Designing an antibody against the MPN domain of VV1_0825

We begin with a leucine, a greasy side chain on a helix with charged residues close by. It marks the site on our target, the MPN domain of UPF0758 protein VV1_0825 from Vibrio vulnificus.

Here is the target: ALTSPQHTKLYLSSMLRDRHREAFYVLFLDNQNRVIKDEVMFEGTIDAASVYPREVVKRALHYNAAALILAHNHPSGVAEPSQADRRITRRLSDALGLVDIRVLDHFVVGDGEVVSFAERGWI

And here is the starting antibody Fv: VH: QVQLVQSGAEVKKPGASVKVSCKGSGYDFTISLIHWVRQAPGQRLEWIGEILVIADKPKYNQKFKGRVTLTVDISASTAYMELSSLRSEDTAVYYCARIIPKPDKPLPIWGQGTLVTVSS VL: DVVMTQSPLSLPVTPGEPASISCRSSQSVVYSKGINRLNWYLQKPGQSPQLLIYGASNRASGVPDRFSGSGSGTDFTLKISRVEAEDVGVYYCMQSLQVPLTFGQGTKVEIK

The two are predicted to dock like this:
Amino acid sequence: ALTSPQHTKLYLSSMLRDRHREAFYVLFLDNQNRVIKDEVMFEGTIDAASVYPREVVKRALHYNAAALILAHNHPSGVAEPSQADRRITRRLSDALGLVDIRVLDHFVVGDGEVVSFAERGWI
Amino acid sequence: QVQLVQSGAEVKKPGASVKVSCKGSGYDFTISLIHWVRQAPGQRLEWIGEILVIADKPKYNQKFKGRVTLTVDISASTAYMELSSLRSEDTAVYYCARIIPKPDKPLPIWGQGTLVTVSS
Amino acid sequence: DVVMTQSPLSLPVTPGEPASISCRSSQSVVYSKGINRLNWYLQKPGQSPQLLIYGASNRASGVPDRFSGSGSGTDFTLKISRVEAEDVGVYYCMQSLQVPLTFGQGTKVEIK
């Protein structure tokens, strides 16, 4: 189980470090914060047109997830989240909250660093 | 202003069907969990079902077992409830309601209600 | 199905006096970490229901301070500290823990 932000950052760095394109990655968690499934759900520039909240919600329901952790990488290496990253995170949190699925965090993975939305107080 | 506006009153004969519409405005319709609730004269409120708009995924009260269908038309920002094989005990005011379970914005909005009268 | 039972079913009140309505569920409506999925609605004459209290004790936006909710698990109470004329109507408790969502019988509050 993922028990700390540090463990999660290490896990996500190992999953995302060699990617040349931006990818939107989702960890689907049970009610004990254990990973049920992890997937790369979208690739390419992350914005409202490239991330489909409907598909994330449908997958979360399919897996009977209790919570999600979101992540994506910036191929530039700069882990600072964009305003688009913040907007899509809020939209997903709102949609999933309607059915009692929590978005616990969103991590942006850069070259040698990872930024957590929760540590920034954005979640 | 956030609103749910329902279609008008209906008079139906037993055995017919009715389809009630619920048009949302003033918010992102896709971020909606739309509930349907009815109230027969002098009776308590009764939950019919709900639909998660973004996923087009309904859940139903088993009491209505196959007689109710909940759908959405996202392009029209409208949810629909169809009730078939109508009986006189289906005479009620039918409401749609949007529930927002966020702690900082718990503002459920109810439609104005649609009277459906089933009489022979 | 979770059965919701209200008492009293009729509550005539004198303006300015307190009112208290009880709601009991046939099983616990606790979701997680003590969160009660118990809500109170007011249906004024000729109107749609309006949310007063959610989570057993949280006032909805715009609801006056004279309304308060309490209780946990299976036993819940709505209190109106000083009833006003605009408070007349039927009060319902409703559990939102599990489908089907279920309402109490209603408590009709009226001015005597």

HC and LC label the heavy and light chains, and each chain is numbered sequentially. Every structure and every effect on binding here comes from computation, not experiment.

Our leucine is target L98, initially surrounded by HC L33, L52 and P101. HC I31 and I54 rest on the neighbouring helical surface. At the edges, HC D28 and T30 engage target R91, while LC Y31 and R37 meet target D100. Each round modifies the best design so far, the parent.

Round one changes HC K to L at position 57, HC K to N at position 102 and LC L to F at position 101. Predicted binding is about the same, so the parent stays. The leucine only grazes target L61, where lysine had packed, and the other two positions make no lasting contact before or after.

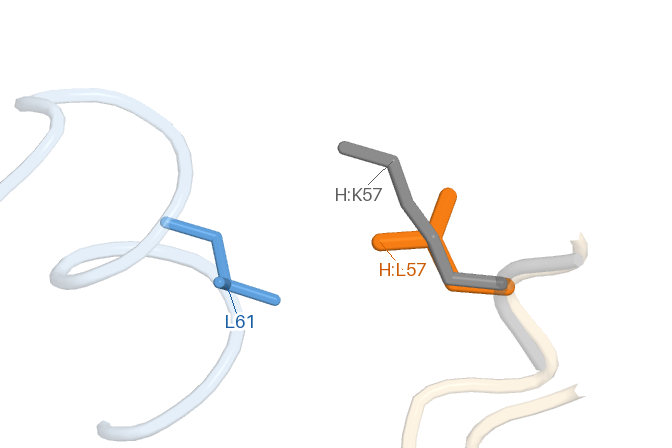
HC K to L at position 57 near target L61, with the old side chain gray, the new orange and the target blue. Each close-up shows one of several predicted models, with close polar atoms joined by dashes; a bond that most other predictions lack is treated as absent in the text.

Round two, HC I to K at position 31 and L to F at position 33, is predicted to diminish binding greatly and is dropped. The original CDR-H1 residues cover target D94, A95 and L98. The variant cannot be placed reliably, so blaming charge or bulk is guesswork.

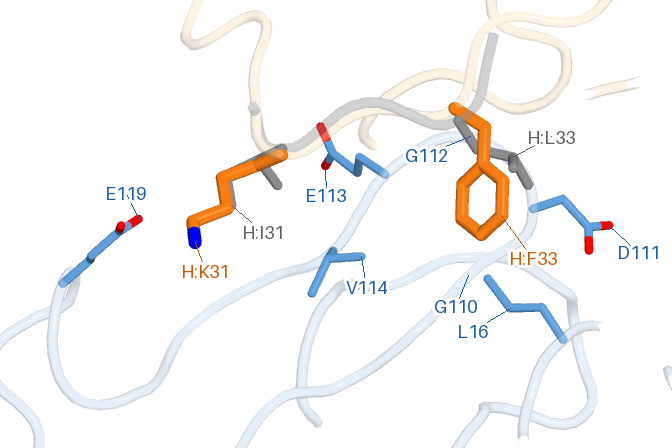
The changes at HC 31 and 33, with the parent overlaid on the new pose near target L16, D111 and E113.

Round three makes HC I to F at position 54 and A to W at position 55. Predicted binding hardly moves, and we keep the parent. The pose does move: these CDR-H2 positions leave the helix carrying target R54 and V57 for target T3, H7 and their neighbours. That tells us little about aromatics at the original site.

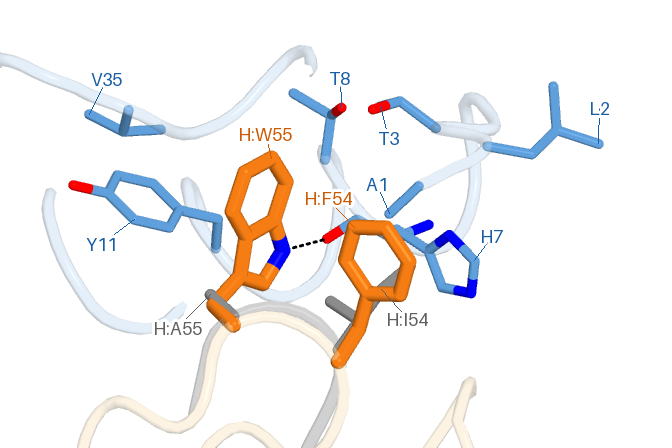
The changes at HC 54 and 55, with the parent overlaid on the new pose near target T3, H7 and Y11.

In round four, HC takes I to F at position 31, P to W at position 101 and K to R at position 102. This variant is predicted to bind far more weakly and is discarded. Packing against target D94, A95 and L98 gives way to an uncertain pose; perhaps the rings are too large.

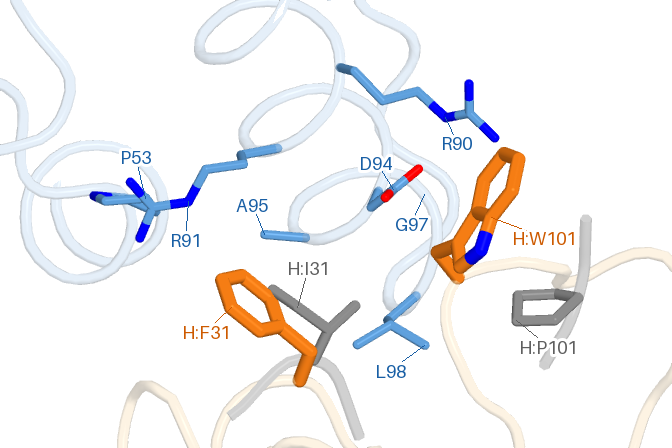
The changes at HC 31 and 101, with target R91, D94, A95 and L98.

Round five brings HC T to E at position 30 and A to V at position 55. The pair is predicted to boost binding greatly, giving a new parent. A hydrogen bond to target R91 becomes a salt bridge, and valine settles against target V57 and K58, which alanine scarcely reached. HC I31 also gains target R91, and HC K105 engages target L98 and D100. Charge pairing and fuller packing plausibly both help.

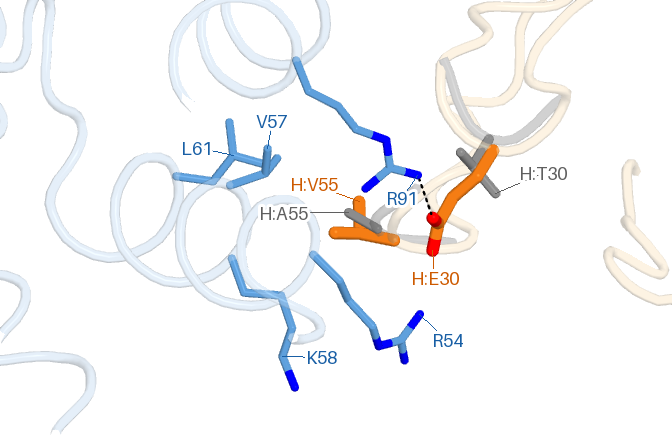
The changes at HC 30 and 55, with target V57, K58 and R91.

Round six tries HC D to E at position 56 and K to L at position 57. The result is predicted to bind more tightly, and both carry forward. The longer acid just reaches target R54, while position 57 brushes target L61 either way. Attraction to the arginine may help, but such light contacts explain little.

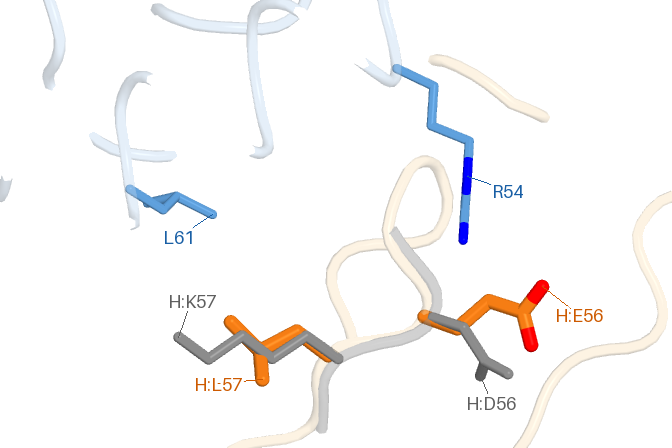
The changes at HC 56 and 57, beside target R54 and L61.

Round seven combines HC I to T at position 99, LC Y to F at position 31 and LC S to R at position 32. It is predicted to boost binding slightly and becomes the parent. Where serine made no stable contact, arginine hydrogen-bonds to the target D100 backbone and lies against target R102, despite their like charges. Phenylalanine keeps tyrosine's packing on D100. Threonine loosens contact with target L98, and HC K105 loses its bonds, possibly offsetting some gain.

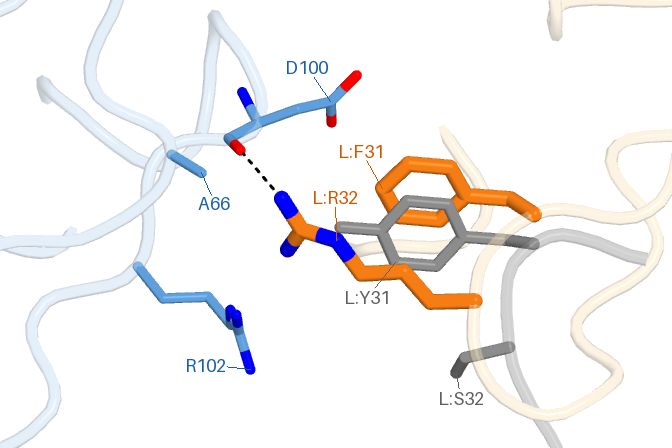
The changes at LC 31 and 32, with target A66, D100 and R102.

Round eight turns to CDR-H3, with HC P to L at position 103, D to G at position 104 and P to A at position 106. Predicted binding is essentially unchanged, and the parent stands. None of the old residues holds the target, and glycine merely skims target D100. New hydrogen bonds from HC K102 bring no net benefit.

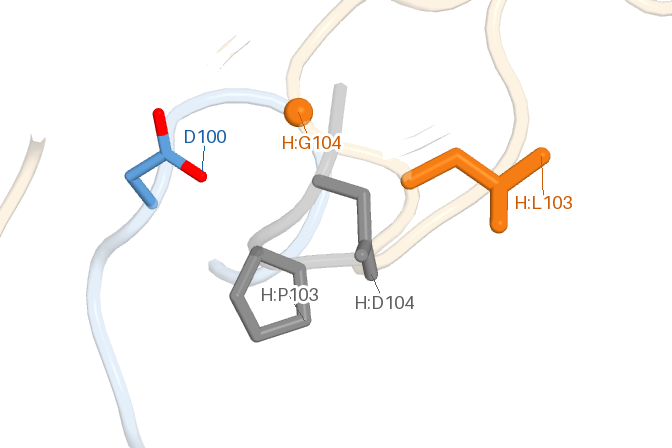
The changes at HC 103 and 104, with the parent overlaid on the new pose near target D100.

Round nine makes HC I to L at position 31, HC L to I at position 52 and LC R to N at position 32. It is predicted to diminish binding sharply and is set aside. HC 31 loses target D94, HC 52 loses target L98, and LC 32 lets go entirely. Side-chain branching may matter, though we cannot separate it from the arginine's loss.

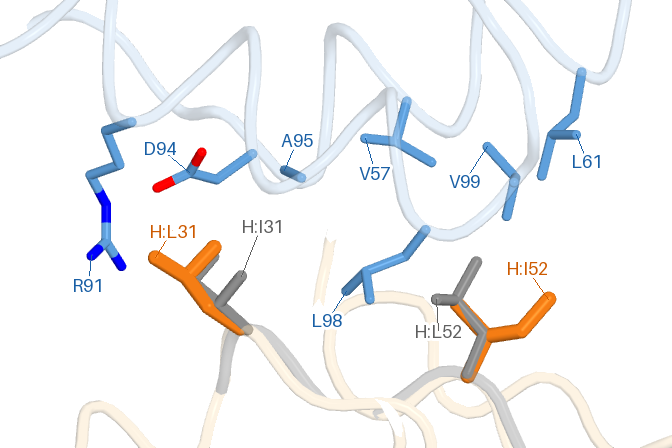
The changes at HC 31 and 52, with target D94, A95, L98 and V99.

With HC I to E at position 54 and L to V at position 57, round ten's variant is predicted to bind much more weakly, so the parent remains. Glutamate keeps target R54 but gives up P53 and V57, and valine falls short of target L61. A charge probably suits this nonpolar patch poorly.

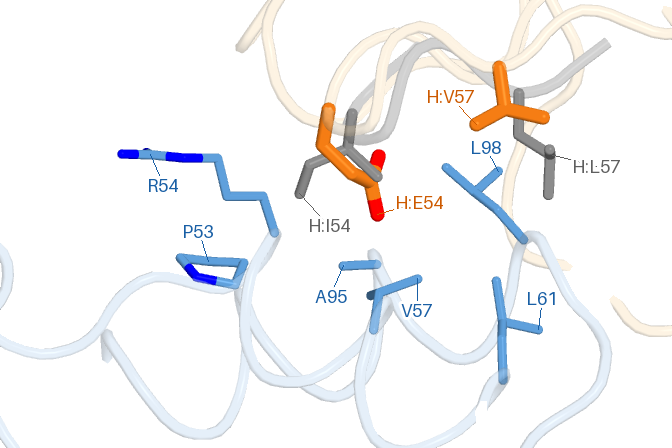
The changes at HC 54 and 57, with target P53, R54, V57 and L61.

Round eleven pairs HC V to I at position 55 with LC F to N at position 31. This is predicted to diminish binding, and neither is kept. Isoleucine retains valine's contacts and adds target R54, but asparagine leaves target D100, and LC R32 loses its hydrogen bond. The LC change seems the likelier cause.

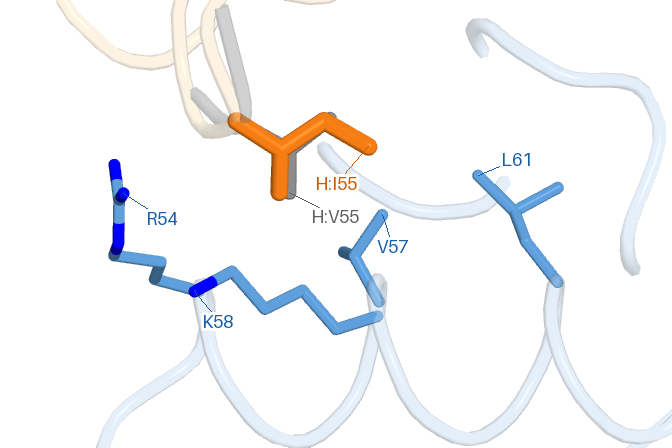
HC V to I at position 55, with target R54, V57 and K58.

Round twelve introduces HC L to Y at position 33, HC T to L at position 99 and LC R to L at position 32. The design is predicted to bind far more weakly and is dropped. Tyrosine keeps contact with target L98 and adds a hydrogen bond to its backbone, yet HC 99 and P101 lose that leucine, and LC 32 disengages. The ring may crowd its neighbours.

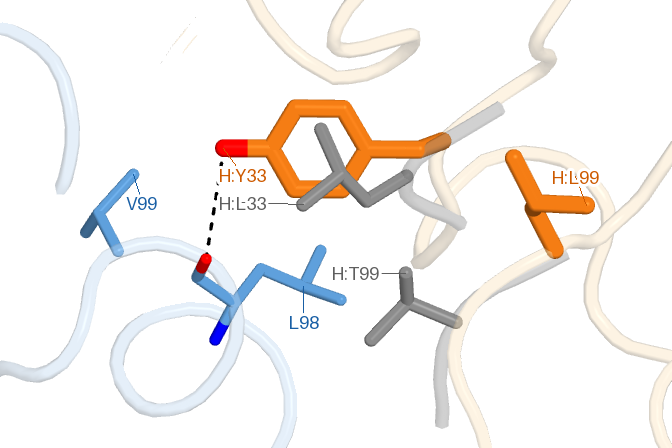
The changes at HC 33 and 99, beside target L98 and V99.

Round thirteen, HC D to Y at position 28 and S to F at position 32, is predicted to diminish binding greatly, leaving the parent in place. Position 28 loses its salt bridge to target R91, a plausible cause, while phenylalanine, like serine, hardly reaches target L98.

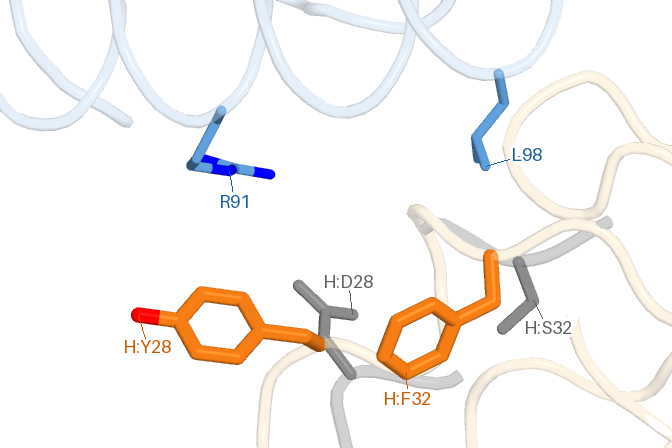
The changes at HC 28 and 32, with target R91 and L98.

Round fourteen makes HC I to P at position 100 and P to D at position 108. Predicted binding stays level, and neither is adopted. Before and after, position 100 only brushes target L98 and position 108 has no stable contact, which may explain the tolerance.

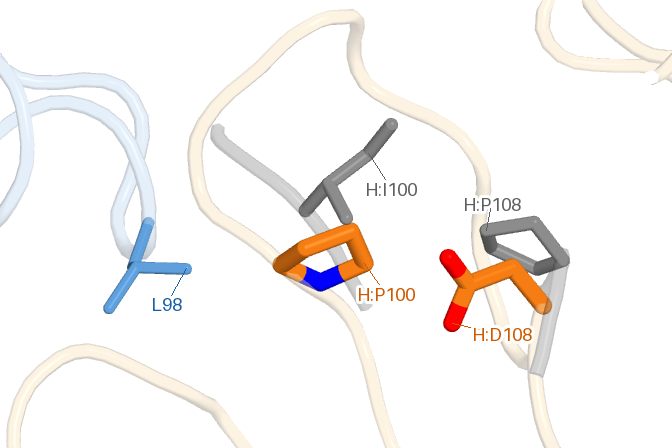
The changes at HC 100 and 108, with target L98.

The best design overall, then, comes from round seven and is predicted to bind far more tightly than the start. It carries the new residues HC E30, V55, E56, L57 and T99, plus LC F31 and R32, and its interface is modelled with confidence.

Here is its sequence: VH: QVQLVQSGAEVKKPGASVKVSCKGSGYDFEISLIHWVRQAPGQRLEWIGEILVIVELPKYNQKFKGRVTLTVDISASTAYMELSSLRSEDTAVYYCARTIPKPDKPLPIWGQGTLVTVSS VL: DVVMTQSPLSLPVTPGEPASISCRSSQSVVFRKGINRLNWYLQKPGQSPQLLIYGASNRASGVPDRFSGSGSGTDFTLKISRVEAEDVGVYYCMQSLQVPLTFGQGTKVEIK

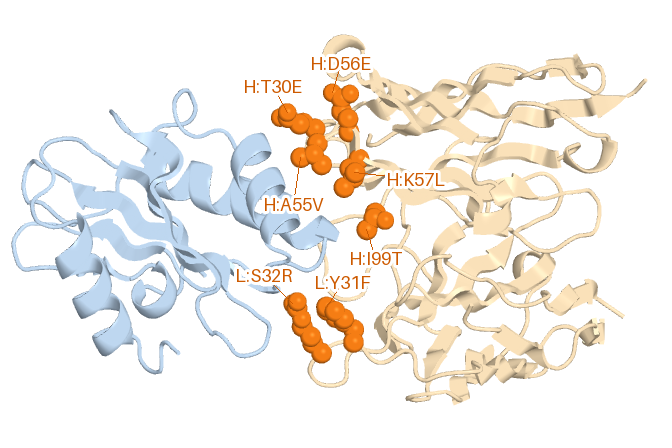
The whole final complex, target pale blue and binder pale orange, with side chains that differ from the start as orange spheres.

So what does this target want? The predictions favor a nonpolar centre of modest side chains: HC L33, L52 and P101 around target L98, HC I31 against target D94 and A95, and HC I54 and V55 along the helix bearing target V57. At one edge, they favor acids at HC 28 and 30 for target R91. At the other, they favor an aromatic at LC 31 and arginines at LC 32 and 37 around target D100.

Because the changes came in groups, the cautions are inferences. The predictions argue against large rings at HC 31 and 33, charges at HC 31 and 54, altered branching at HC 31 and 52, and giving up HC D28 or LC R32. They favor a snug fit around the target's leucine, with complementary charges on either side.